# Mutations in a minibinder against a bacterial Gfa-like protein

The target was a bacterial Gfa-like protein.

Target sequence: MAETKKYTGGCHCGRFTFEVDTDLGTAISCNCSICTKRGLLLTFATPEQFALKKGQQDELKKYQFNKKVIDHLFCPDCGVEAFGTGKTPDGKTMFAINVRCLEGVDLAALQPRPVDGRSF

Starting binder sequence: SRVRRLQDEVLREVGLTPSMGNPFYFLFHLFQLQRRIRARLARGESDEEIRRAMIPYSREEREKMRRYNQ

Predicted complex (target, then binder):
Amino acid sequence: MAETKKYTGGCHCGRFTFEVDTDLGTAISCNCSICTKRGLLLTFATPEQFALKKGQQDELKKYQFNKKVIDHLFCPDCGVEAFGTGKTPDGKTMFAINVRCLEGVDLAALQPRPVDGRSF
Amino acid sequence: SRVRRLQDEVLREVGLTPSMGNPFYFLFHLFQLQRRIRARLARGESDEEIRRAMIPYSREEREKMRRYNQ
Repeated sequence: MAETKKYTGGCHCGRFTFEVDTDLGTAISCNCSICTKRGLLLTFATPEQFALKKGQQDELKKYQFNKKVIDHLFCPDCGVEAFGTGKTPDGKTMFAINVRCLEGVDLAALQPRPVDGRSF
Repeated sequence: SRVRRLQDEVLREVGLTPSMGNPFYFLFHLFQLQRRIRARLARGESDEEIRRAMIPYSREEREKMRRYNQ
């Protein structure tokens, strides 16, 4: 059974690193344009489960579209989106984690839930 | 898997699709359904008991997405 575990992740150049407690059994593969073009494989974490360890969030570049409800964040040096943020209907901040950016993950062993996001 | 099947059954019953709202909320709701379904399975609930609980929960979340999207 997949369980919540602590992972280290970050961008390619090492400018931003983080730790996150998350469950890779919930990974989602969305085929919308931004997820396809950036190679996003998503899971989610609360602020209590996420800690940026190197770099500061306000140093990341932000891209928003589609009602501006998701902050797609990427490293200004290497271009990688290691995580983004969004708010729930209740106003709580949540982190969307790019699983491809986590250390030690066997991506071929994951069974991401596919989502048809082409209408997004 | 049993979790994915239960998720799909709940979404179909509620009529919730990716196109009905905010993409972040839809993806986050899938994540929440998975967590809630797994917790109920760990407590020994049957598929029917889980559907009975999750359908009203998911219906409420669909309504939140509709209001927020306005």

All structures and binding outcomes described here came from computation, not measurement.

## R4W

R4W, in the binder's first helix, ranked better than the starting design. R4 had hydrogen-bonded to the backbone of target Q111 and P112, but its positive charge lay close to that of target R113. The tryptophan instead rested against target P112, R113 and P114. Replacing a repulsive charge with a broad, neutral ring probably accounted for the gain. This candidate became the running best.

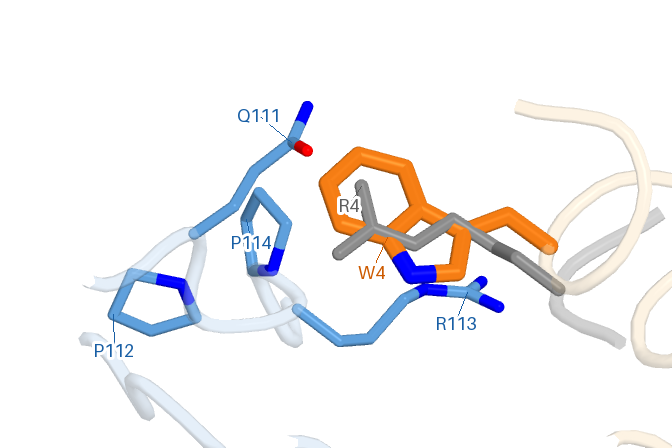
R4W beside target Q111, P112, R113 and P114, with the old side chain in gray, the new one in orange and target residues in blue. In every panel, a dashed line is a polar contact in that particular model; the text follows the consensus of the predictions, so the two can differ.

## F31K

F31K, in the second helix, was predicted to be strongly deleterious. F31 had covered target T26, T43 and F44, whereas the lysine candidate could not be placed reliably on the target. Burying a charge against target F44 would likely cost hydration with little in return.

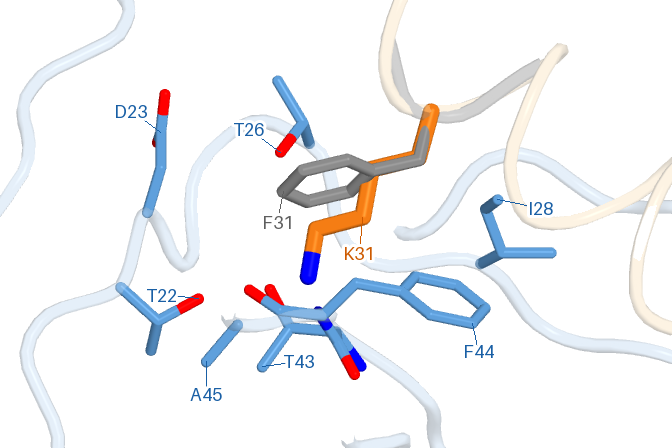
F31K overlaid on the earlier design's pose, near target T26, I28, T43 and F44.

## P23L and F31V

Together, the second-helix mutations P23L and F31V were computed to be favorable. Binder position 23 exchanged contacts with target V69 and F120 for C32 and G117. The valine kept target F44 and reached I28 in place of T26 and T43. Both new side chains were aliphatic, which plausibly suited these largely nonpolar partners, although their contributions could not be separated here. Both joined R4W in the running best.

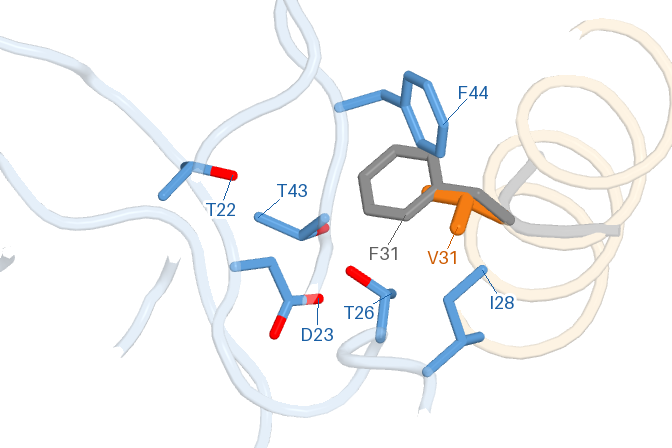
F31V among target T26, I28, T43 and F44.

## F28Y and Q34E

The candidate carrying F28Y and Q34E ranked far worse than the running best. Both second-helix positions kept their target partners: F44, T88 and M94 for position 28, and T26 for position 34. Nearby, binder L23 lost target G117, and binder F24 traded target C35 and L42 for F44. The added hydroxyl or the new charge may have been poorly accommodated, but the contacts did not explain so large a drop.

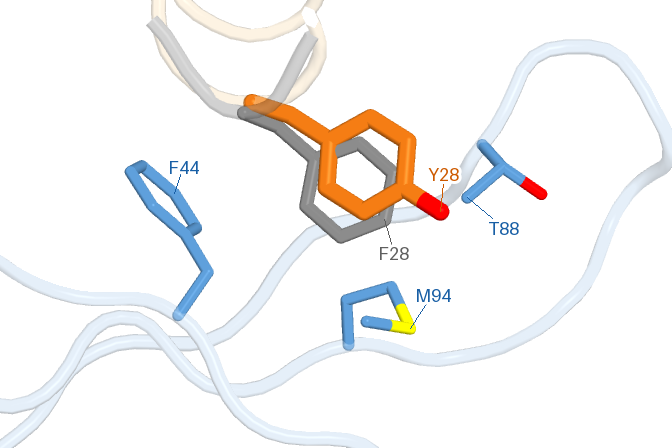
F28Y with target F44, T88 and M94.

## P18I and L27M

With P18I and L27M, the binder was predicted to bind more weakly. Position 18, in the loop before the second helix, still touched target F120. On that helix, M27 retained target I28, C30 and F44 but contacted L42 instead of V115, and binder W4 lost a backbone hydrogen bond to target R113. Either a less rigid loop or the more flexible methionine could have been responsible.

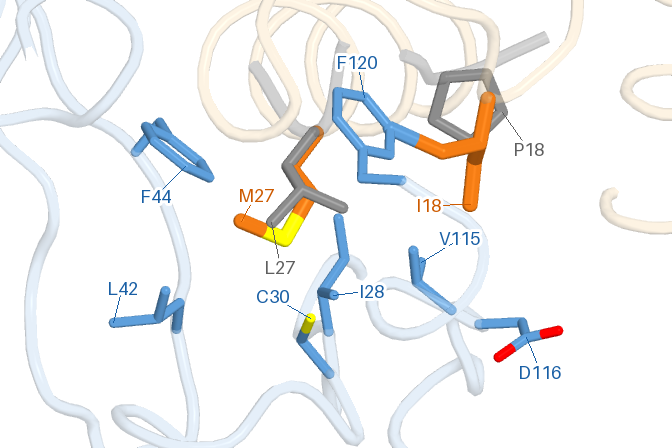
L27M and P18I with target I28, C30, L42, F44, V115 and F120.

## P18E and L27F

Combining P18E with L27F was expected to hurt greatly. No dependable bound structure emerged, so the new contacts were unknown. P18 had lain against target F120, an unpromising partner for a carboxylate. L27 had nestled among target I28, C30, F44 and V115, where a rigid ring may have been too bulky.

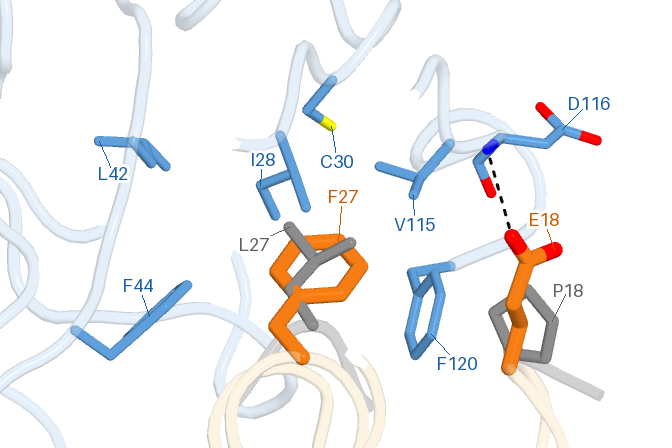
L27F and P18E near target I28, C30, F44, V115 and F120.

## Q7L and L27Y

Q7L with L27Y was computed to be highly unfavorable, and the binding geometry was left uncertain. Leucine could not make the hydrogen bond that Q7, in the first helix, had formed with target R113. Tyrosine brought both bulk and a hydroxyl to the nonpolar site that had held binder L27. Either change might have disrupted the interface.

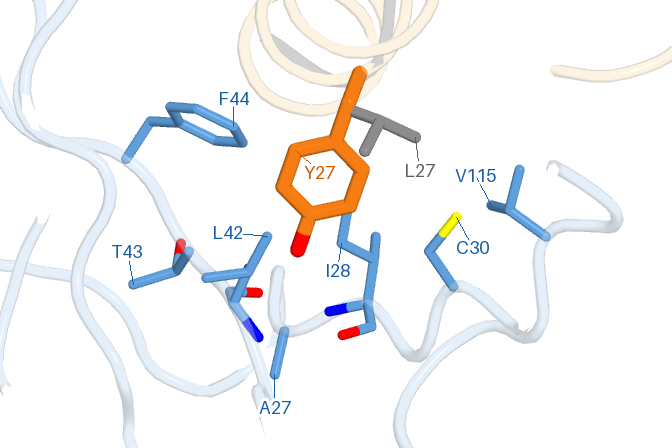
L27Y superimposed on the earlier design's pose, among target I28, C30, L42, F44 and V115.

## D8E and F28Y

The pairing of D8E and F28Y ranked far worse and gave no trustworthy model of the complex. D8, in the first helix, had formed a salt bridge with target R113; glutamate preserved the charge but lengthened its reach. Tyrosine again added a polar group to the ring that had faced target F44, T88 and M94. Its recurrence cast suspicion on F28Y without clearing D8E.

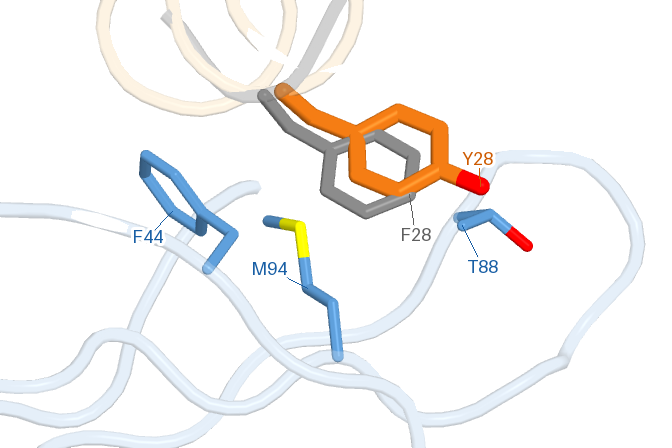
F28Y placed on the earlier design's pose, beside target F44, T88 and M94.

## R35L and Y68F

R35L and Y68F were jointly predicted to be neutral. In the second helix, R35 had hydrogen-bonded to target T22, T26, T43 and the backbone of F44, while leucine merely rested on T26. In the third helix, F68 kept target P89 but lost the tyrosine's contact and backbone hydrogen bond with target K68. Those polar bonds may have contributed little beyond the cost of shedding water, or the two mutations may have offset each other. Neither was carried forward.

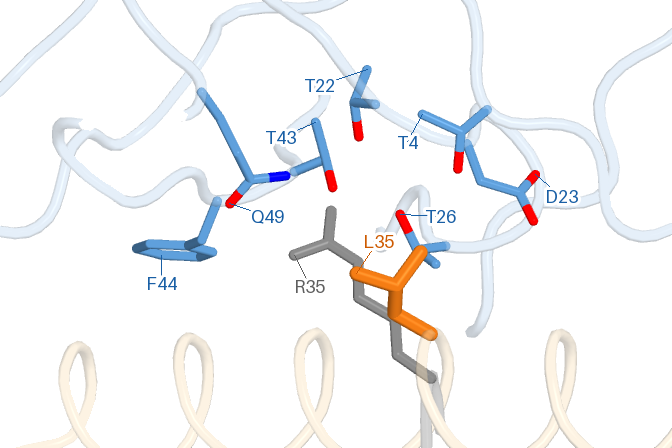
R35L with target T22, D23, T26, T43 and F44.

## D8G and F28Y

D8G with F28Y was predicted to weaken binding substantially. Glycine gave up the salt bridge to target R113 and may also have destabilized the first helix. Y28 stayed against target F44 and M94 but lost T88. This further large loss with F28Y suggested that its hydroxyl was unwelcome, although the mutation had not been examined alone.

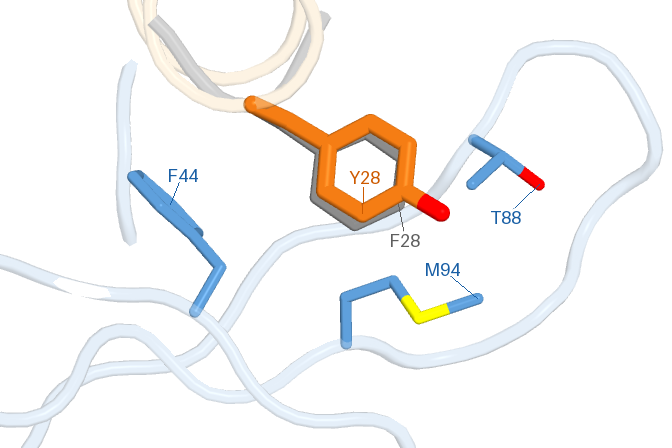
F28Y alongside target F44, T88 and M94.

## Q7L and Q34N

The candidate with Q7L and Q34N ranked far below the running best. L7 only grazed target R113, to which the glutamine had hydrogen-bonded, while the shorter N34 still reached target T26. Binder W4 also lost target P112, P114 and its backbone hydrogen bond to R113. The pattern suggested a loosened first helix, though a contribution from Q34N could not be excluded.

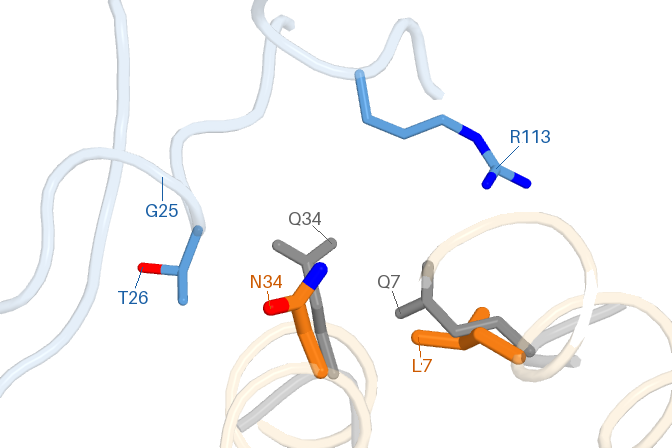
Q34N and Q7L with target G25, T26 and R113.

## V31L and R35H

V31L plus R35H was predicted to be markedly deleterious, with no reliable placement of the binder. V31 had fitted against target I28 and F44, where the longer leucine may have caused crowding. One helical turn away, histidine probably lacked the reach for the hydrogen bonds of R35. The earlier tolerance of R35L argued against the loss of those bonds as the whole explanation.

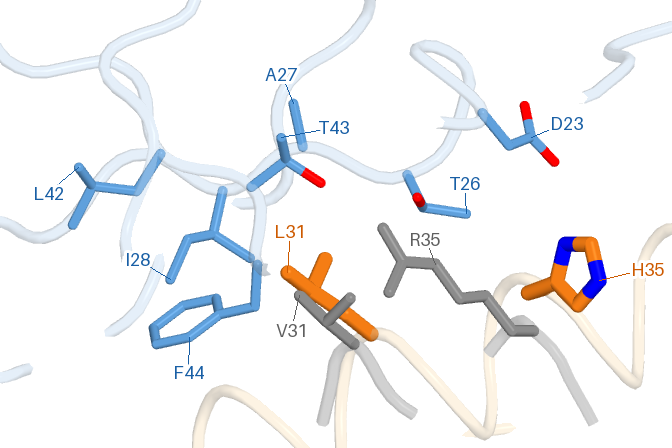
V31L and R35H near target T26, I28, T43 and F44.

## Y68L

On its own, Y68L ranked worse. The tyrosine had contacted target K68 and P89 and hydrogen-bonded to the K68 backbone, whereas leucine scarcely reached P89. Because phenylalanine had preserved the P89 contact in a neutral candidate, the ring seemed more important than the hydroxyl. Aromatic faces commonly stack well against proline.

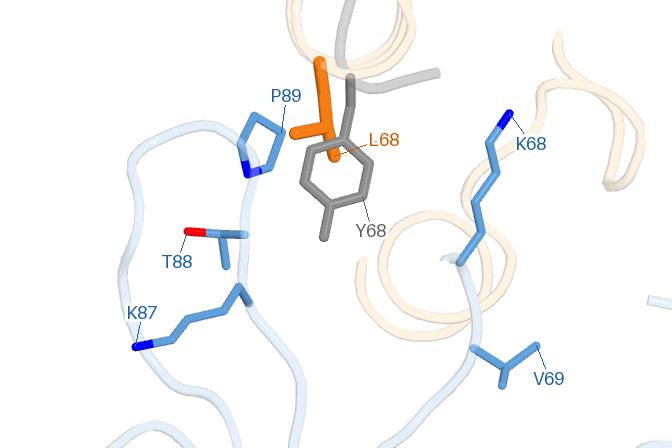
Y68L beside target K68, T88 and P89.

## F28L and L41R

F28L and L41R together were predicted to be beneficial. L28 kept target F44 and M94 while releasing T88. Position 41, toward the end of the second helix, had no consistent target contact before or after. Elsewhere, binder F24 gained target F44, and binder W4 gained target T26 while losing P114 and its backbone hydrogen bond to R113. A smaller nonpolar residue at position 28 may have let the helix seat better, but an indirect effect of R41 remained possible. Both mutations entered the running best, alongside R4W, P23L and F31V.

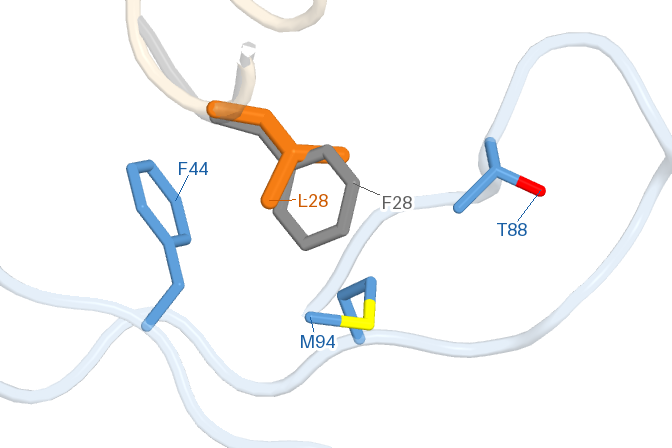
F28L with target F44, T88 and M94.

## V31F

V31F, which restored the starting residue, was computed to be strongly unfavorable. The ring returned to target T26, T43 and F44 and gave up the valine's contact with I28. Binder W4 also lost target T26, and binder P18 lost target F120. This single reversion showed that the predictions preferred valine in this background, perhaps because the larger ring shifted the rest of the interface.

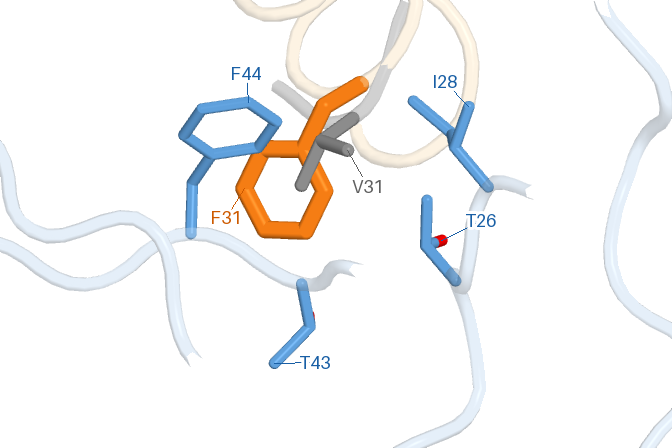
V31F among target T26, I28, T43 and F44.

## F24Y

F24Y, near the start of the second helix, was expected to hurt considerably. F24 had occupied a pocket formed by target F44, I70, G86, K87 and M94. Of these, tyrosine retained only I70, while forming a hydrogen bond to target H72. Accommodating the hydroxyl apparently drew the ring out of position, and the new bond did not appear to repay the lost packing.

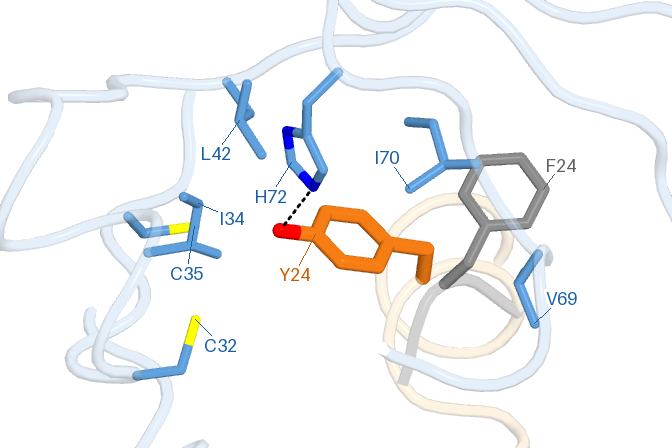
F24Y near target C35, L42, I70 and H72.

## P18A and K64L

With P18A and K64L, the candidate ranked worse than the running best. Alanine maintained the loop's contact with target F120. K64, in the third helix, had only brushed target P89, and leucine found no stable partner. These small local differences did not clearly explain the result, though removing proline may have made the loop more mobile.

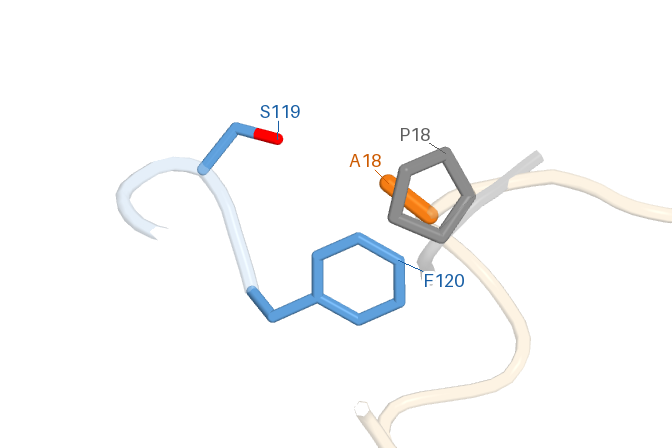
P18A beside target S119 and F120.

## Q7E

Q7E alone was predicted to be highly deleterious. Q7 had both lain against and hydrogen-bonded to target R113, but the glutamate candidate yielded no credible complex. A salt bridge might have been anticipated, so simple charge pairing did not account for the outcome. One possibility was that another carboxylate next to binder D8 disturbed the arrangement around that arginine.

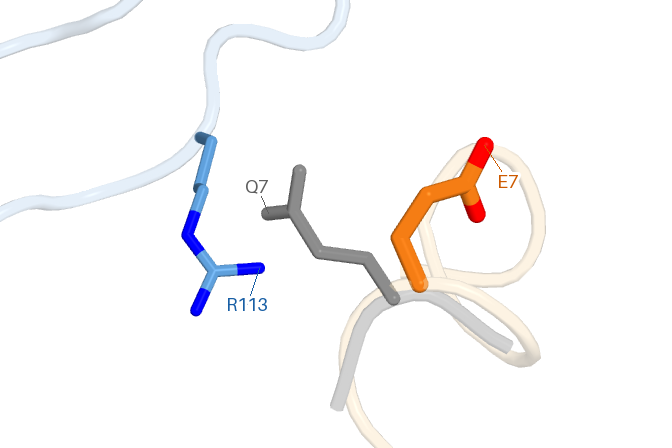
Q7E with target R113.

## Q7E and F24Y

Q7E combined with F24Y ranked far worse, and its bound position could not be established. The mutations altered both the amide that had engaged target R113 and the ring that had sat among target F44, I70 and M94. Each had been strongly unfavorable alone, and there was no sign that either compensated for the other.

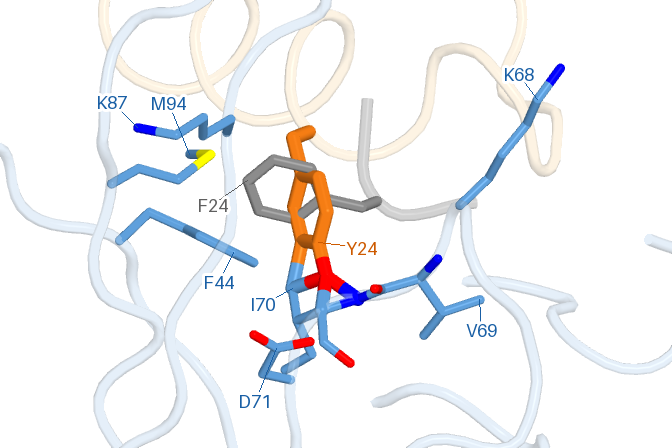
F24Y among target F44, I70, K87 and M94.

## R4W, P23L, F28L, F31V and L41R

The best design overall carried R4W, P23L, F28L, F31V and L41R. It ranked far better than the starting design, and its interface was predicted with confidence.

Final binder sequence: SRVWRLQDEVLREVGLTPSMGNLFYFLLHLVQLQRRIRARRARGESDEEIRRAMIPYSREEREKMRRYNQ

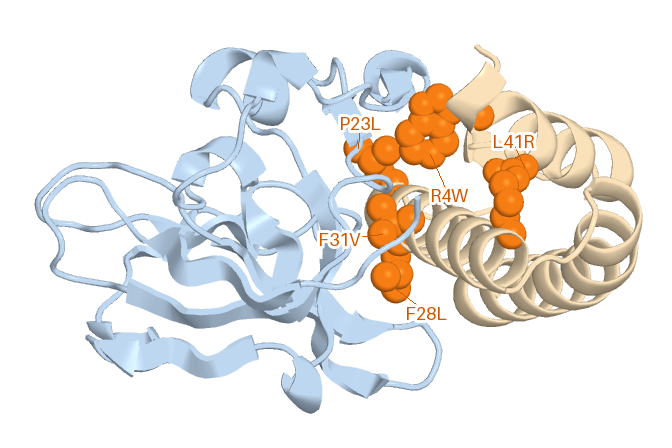
The final complex, with the target in pale blue, the binder in pale orange and side chains that differ from the start as orange spheres.

## What the predictions favored

The predictions favored a nonpolar face on the binder's second helix, centered on target F44. Binder F24 and L28 shared target F44 and M94, binder L27 and V31 shared target I28 and F44, and binder L23 reached target C30, C32, G117 and F120. Single mutations supported phenylalanine over tyrosine at position 24 and compact valine over phenylalanine at position 31. Support for leucine at positions 23, 27 and 28 came only from paired mutations.

Around target R113, the preferred binder residues were a neutral aromatic, W4, a hydrogen-bonding amide, Q7, and a salt-bridging acid, D8. At the edges, the predictions were consistent with keeping binder P18 against target F120 and an aromatic ring at binder position 68 against target P89. Binder Q34, R35 and R38 met the polar patch around target T22, D23 and T26, although the hydrogen bonds of R35 appeared dispensable in one paired candidate.

The clearest features to avoid in the binder were positive charge at position 4 or 31, glutamate at 7, a ring hydroxyl at 24, a bulky ring at 31 and leucine at 68. Paired mutations also cautioned against aromatic residues at 27, tyrosine at 28 and replacement of P18 or D8.